Side-chain replacements in a nanobody against a Bifidobacterium protein

The target is the plasmid maintenance system killer protein of Bifidobacterium bifidum: MRTRDKELNDFLYGGRYPNDYPAGLERALMRKLQMLKAAHDLKDLRIPPGNRLEPLKGGLAGHWSIRVNKQWRLVFQWDTTEREATDVYFDDYHD

The starting nanobody, numbered sequentially along its chain, is: QVQLQESGGGLVQAGGSLRLSCTTSGFISDDTEDSWFRQAPGEEREFVGAIDSDDGDTDYADSVKGRFTISRDNAKNTFYLQMNSLKTEDTAVYYCAKLDLSLPPYFLSRKYYWGQGTQVTVSS

Modelled complex:
Amino acid sequence: MRTRDKELNDFLYGGRYPNDYPAGLERALMRKLQMLKAAHDLKDLRIPPGNRLEPLKGGLAGHWSIRVNKQWRLVFQWDTTEREATDVYFDDYHD
Amino acid sequence: QVQLQESGGGLVQAGGSLRLSCTTSGFISDDTEDSWFRQAPGEEREFVGAIDSDDGDTDYADSVKGRFTISRDNAKNTFYLQMNSLKTEDTAVYYCAKLDLSLPPYFLSRKYYWGQGTQVTVSS
């Protein structure tokens, strides 16, 4: 798995929760990151259904997202050759 | 060992309300995603909604948003589905499920605990 930001990468591998991330989402974000890291195929991310796995459109075409909560998502690309999430970032999507 | 049991199903008129309960016996973990699914005759089982045990975050299928609410009572090892403004399309067998979030993520994709199902019938 490859992240867009150093801060997100450091958090995934045992670093601190970034200061500019919303309070109270540390555990939820880590769970979703571990799901992305463990997935072998995109379809694995359909479980649990609350991930809301969906392809993004427009300027984010070629990206996918999974839900962290009502306001936040993880956005990523999927490398079918290496079978891993790439360009992963934590995104505030206004719902 | 671990068993989930639904209750509260039955017959109700369209526009009415029902509250389903799911009680867990045995221990899973204190870190679960608790969810409801339903299956109408001749259809695949569909997701209804879920609640996270840690932060209480909820998510619902679009077909039930604004009408259904999931809640928990940890003291009773029970979680609920409050169904309001019921439609005939909500007629189905409703299943509760728990996903143990404390396990490694690759097991998460493969391991639900399921209830036996309870019938909800909405008459016009």

Nothing here rests on measurement; every structure and effect is predicted.

1. The first mutant carries L101K and S109H in CDR3 of the starting nanobody, which has no reliable placement on the target. It is predicted to bind worse and is discarded. It too lacks a settled position, so no contacts explain the loss.

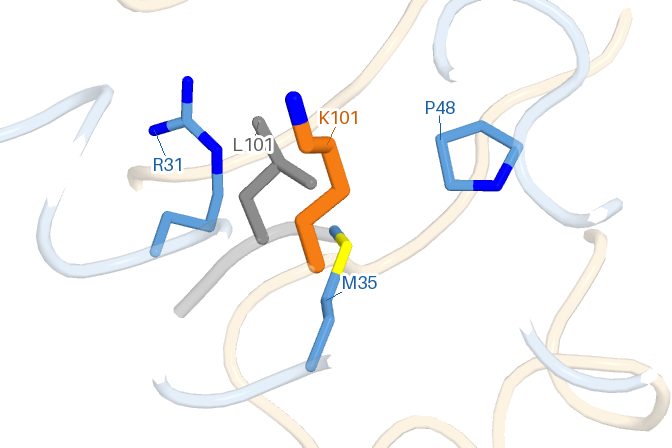
L101K beside target R31, M35 and P48, with the old side chain gray, the new one orange and target residues blue. In every panel, a dashed line is a polar contact in that particular model; the discussion ignores those that don't recur across predictions.

2. L101P and Y112K also replace CDR3 residues with no defined partners. The model indicates impaired binding, and the starting sequence remains the working design. Placement is still uncertain, leaving the cause unknown.

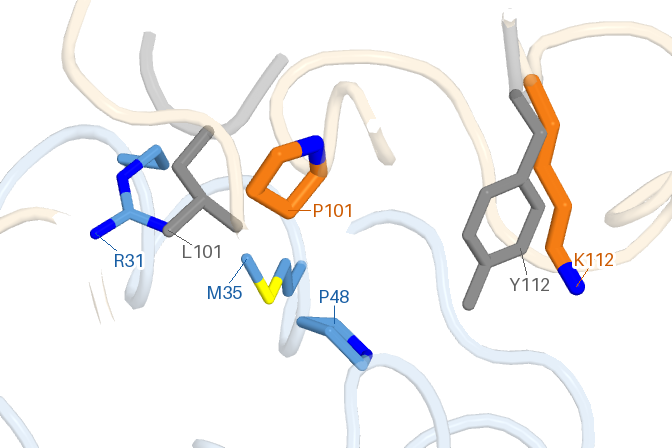
L101P and Y112K with target R31, M35 and P48, the old binder laid onto the new pose.

3. D31W in CDR1 and D52E in CDR2 replace aspartates whose contacts are likewise undefined. This mutant is expected to bind about as tightly as the working design and is not kept. No clear binding mode emerges.

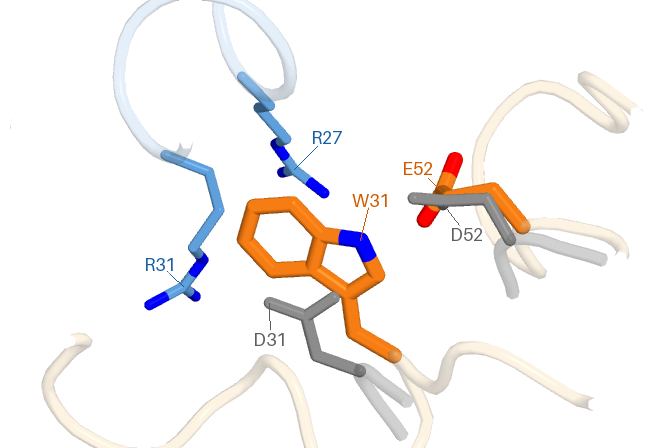
D31W and D52E with target R27 and R31.

4. D52L in CDR2 is paired with F107P in CDR3; neither old residue has assignable contacts. The mutant is predicted to bind better and becomes the working design. The nanobody now takes a definite position, with L52 against target G50 and R67, while P107 makes no lasting contact. Leucine may suit the exposed surface around a glycine, and proline may shape the loop, but their contributions cannot be separated.

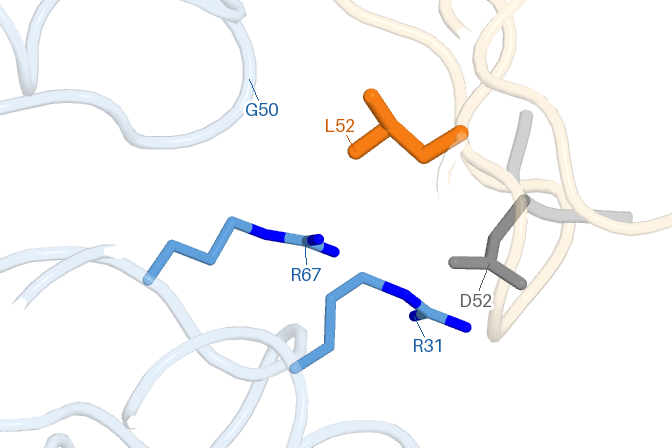
D52L with target R31, G50 and R67.

5. L101I and P105W replace CDR3 residues resting on target R31 and Q34, respectively. Modelled binding improves, and both are kept. Each new residue retains its partner and adds a backbone hydrogen bond to it, and W105 also reaches target M35. Binder L103 and P107 gain packing, although L108 leaves target I47. Branched isoleucine and broad tryptophan probably seat the loop better along this target helix.

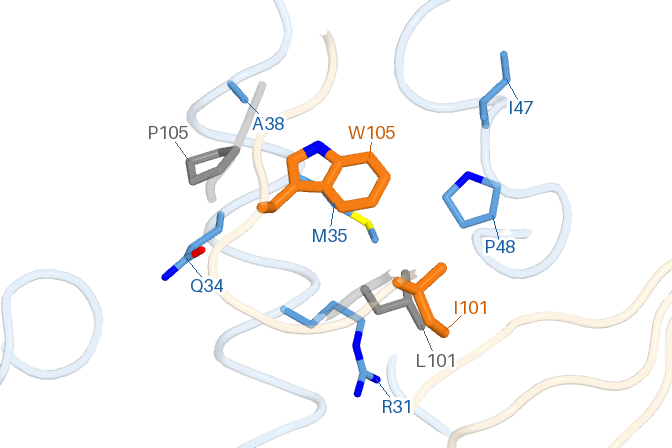
P105W and L101I with target R31, Q34 and M35.

6. D57Y replaces a CDR2 aspartate salt-bridged to target R52 and R67, and P104L a CDR3 proline that grazes target Q34. Predicted binding is far weaker than the working design's, and both are rejected. The nanobody no longer has a dependable placement. Lost charge pairing, a loosened loop, or both could be responsible.

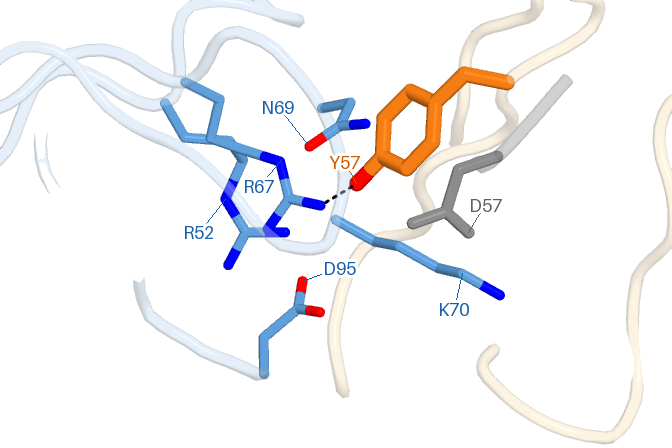
D57Y with target R52, R67 and K70.

7. Y106N changes a CDR3 residue with no persistent target contact. The mutant is predicted to bind better and is carried forward. N106 has no steady partner either, so the gain belongs to this replacement but is not explained by contacts.

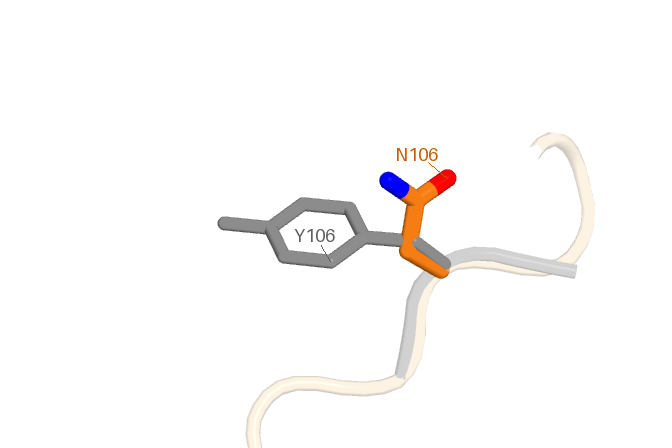
Y106N, with no target residue close enough to draw.

8. I101T replaces a residue packed against target R31 and M35, and P107L one resting on target A38. Computed binding is greatly impaired, and neither is kept. T101 preserves the packing and backbone hydrogen bond at target R31 but loses M35, while L107 leaves target A38. Binder D31 also loses its salt bridge to target R31. Poorer nonpolar packing along the helix is a plausible cause.

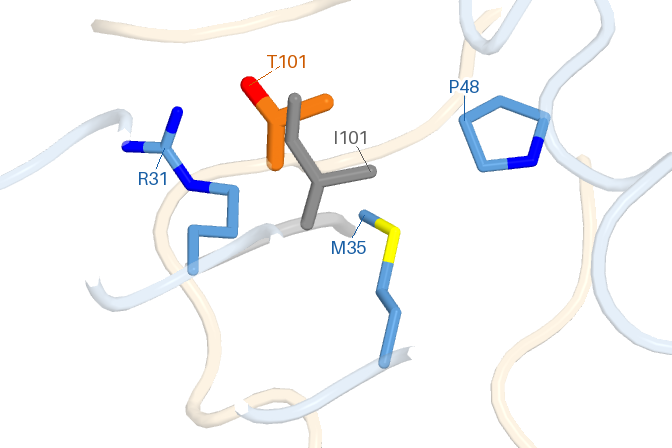
I101T with target R31, M35 and P48.

9. L99V shortens a CDR3 side chain lying against target P48. This mutant is expected to bind more tightly and becomes the working design. V99 touches both I47 and P48 of the target. Binder F37 and I101 gain packing on target P49 and P48, respectively, and binder D59 pairs with target R67, though P107 eases off target A38. The smaller side chain may let the target's nonpolar loop nestle closer.

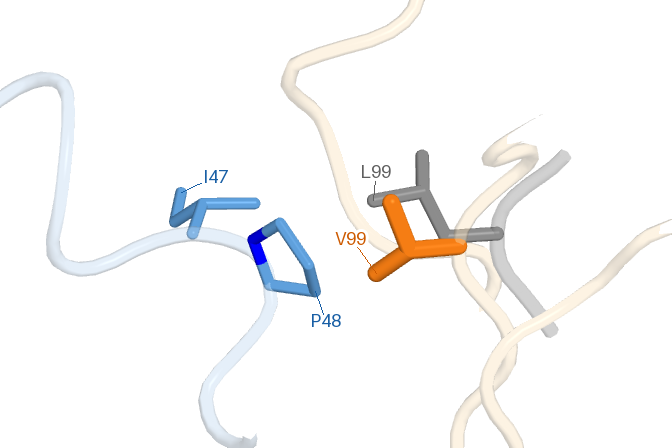
L99V with target I47 and P48.

10. L52I, D54S and P107A come together. In CDR2, L52 rests on target G50 and D54 has no steady partner; P107 just brushes target A38. The mutant is predicted to bind worse and is set aside. I52 loses target G50 and only skims R31, S54 grazes target R27 and R31, and A107 holds no contact. Leucine's shape may fit better at position 52, though the other replacements could contribute.

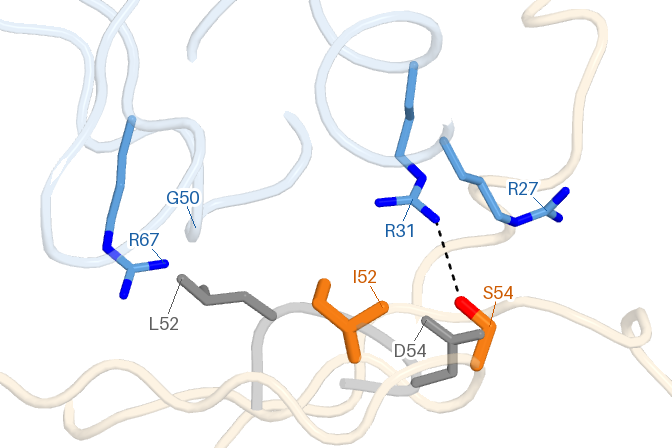
L52I and D54S with target R27, R31 and G50.

11. D54Y replaces that unengaged aspartate, and P104R the proline lightly touching target Q34. The model indicates severely impaired binding, so both are dropped. Y54 lies against target R27, but R104 finds no partner, and binder W105 and L103 lose target Q34 and R27, respectively. Removing proline may disturb CDR3, and a positive charge may be unwelcome near the target's arginines.

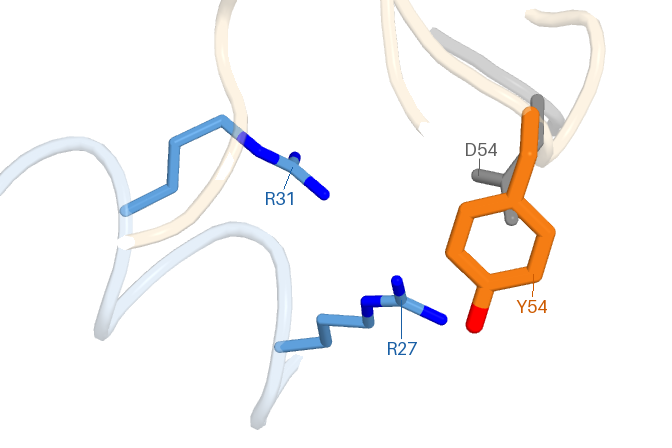
D54Y with target R27 and R31.

12. I101L, P104V and R110L all alter CDR3. I101 contacts target R31, M35 and P48, P104 grazes target Q34, and R110 touches target I47 and salt-bridges to D44. Expected binding is far weaker, and the working design stands. The nanobody shifts: L101 keeps only target R31, V104 makes glancing contacts, and L110 meets target I47 and P48 without the salt bridge. New contacts from binder D55 to target R67 and K70 apparently cannot offset the losses.

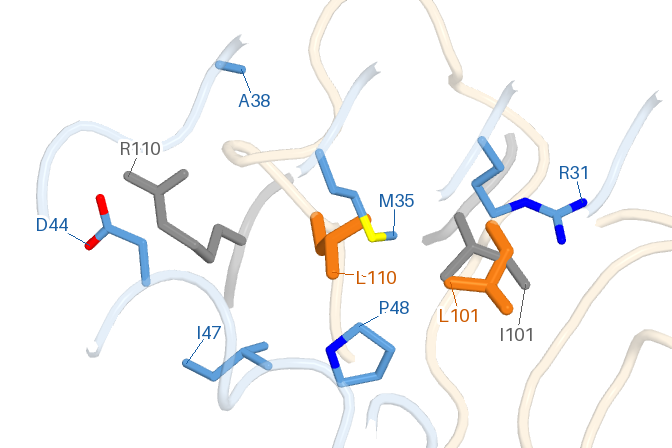
I101L and R110L with target R31, M35, D44, I47 and P48.

13. D57K reverses the charge of a residue now hydrogen-bonded to the backbone of target K70, and P104A replaces the proline beside target Q34. The mutant is predicted to bind far worse and is discarded. A104 gains packing on target R31 and M35, but K57 loses target K70 and scarcely reaches N69. Lysine probably suits this basic patch poorly, and losing proline may also cost loop rigidity.

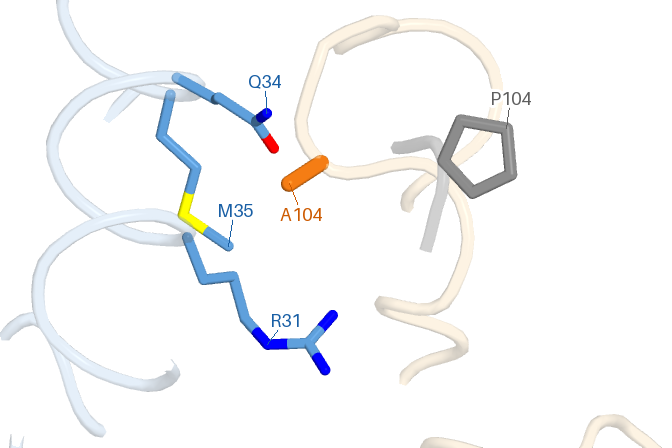
P104A with target R31, Q34 and M35, the old binder laid onto the new pose.

14. I101E replaces the isoleucine against target R31, M35 and P48, and W105Y the tryptophan against target Q34 and M35. Modelled binding falls sharply, and neither is kept. Both new residues retain those partners, and Y105 adds target A38, although binder L103 and R110 lose some packing. The contacts hardly explain so large a drop; placing a carboxylate against methionine and proline may be costly.

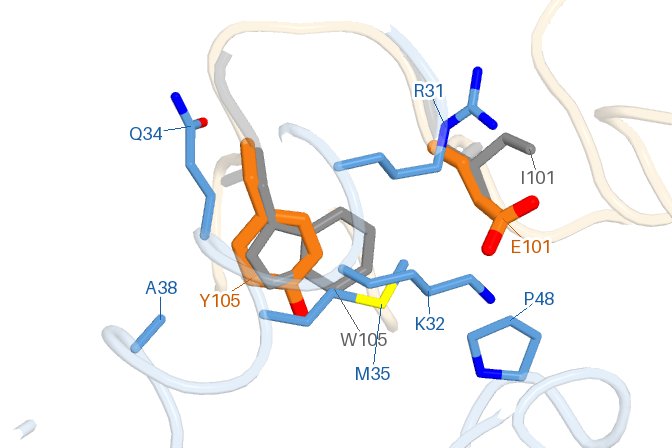
I101E and W105Y with target R31, Q34, M35, A38 and P48.

15. I101L and W105G replace the same two residues, whose backbones hydrogen-bond to target R31 and Q34. This mutant is expected to bind much less tightly than the working design and is rejected. Both hydrogen bonds disappear, as does either position's packing on target M35. Binder P104 settles onto the helix but probably cannot substitute for the tryptophan ring.

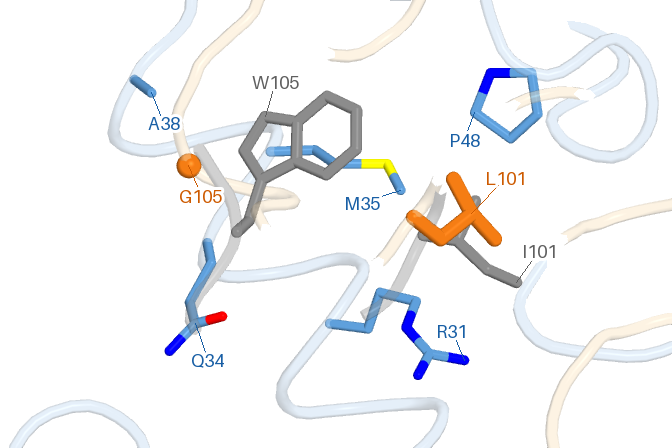
I101L and W105G with target R31, Q34, M35 and P48.

16. D55N changes a CDR2 residue with no steady contact. In CDR3, L103E replaces a leucine on target R27, M30 and R31, and Y112L a tyrosine on target I47 and P49. The mutant is predicted to bind better, and all three are kept. N55 stays unengaged, E103 only brushes target R27, and L112 retains target P49. Binder F47 gains target G50 and R52, and binder D59 gains target K70. Glutamate may suit the nearby arginines, or the framework may sit better; no single replacement can be credited.

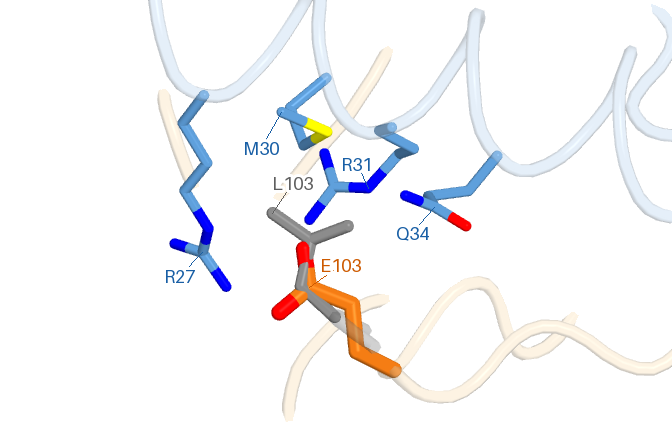
L103E with target R27, M30, R31 and Q34.

The best design overall carries D52L, D55N, L99V, L101I, L103E, P105W, Y106N, F107P and Y112L. It has a confidently modelled interface and is predicted to bind far better than the start.

Its sequence is: QVQLQESGGGLVQAGGSLRLSCTTSGFISDDTEDSWFRQAPGEEREFVGAILSDNGDTDYADSVKGRFTISRDNAKNTFYLQMNSLKTEDTAVYYCAKVDISEPWNPLSRKLYWGQGTQVTVSS

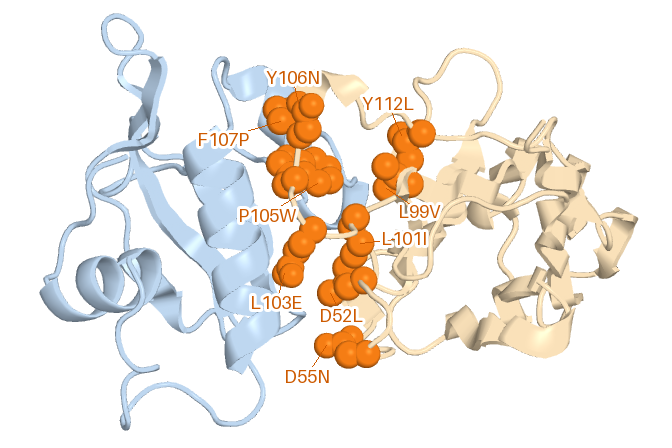
The final complex, with the target pale blue, the binder pale orange and side chains that differ from the start as orange spheres.

The predictions favor a binder with a nonpolar center and acidic edges. Binder F37, F47, L52, V99 and L112 cover the target's P48 to G50 stretch, with valine preferred to leucine at 99. Isoleucine at 101 spans target R31 and P48, tryptophan at 105 covers target M35, I47 and P48, and proline at 107 meets target A38 and D44. Around them, binder D31 pairs with target R27 and R31, binder D54 with target R27, and binder D59 with target R52 and R67.

The predictions disfavor polar or charged residues at binder position 101, a return to leucine there, smaller residues at 105, and the loss of binder D57, P104 or R110. These cautions all come from combined replacements, so each is tentative. P104 makes little contact, yet every mutant lacking it is predicted to bind far worse, which suggests preserving the loop's shape along with its contacts.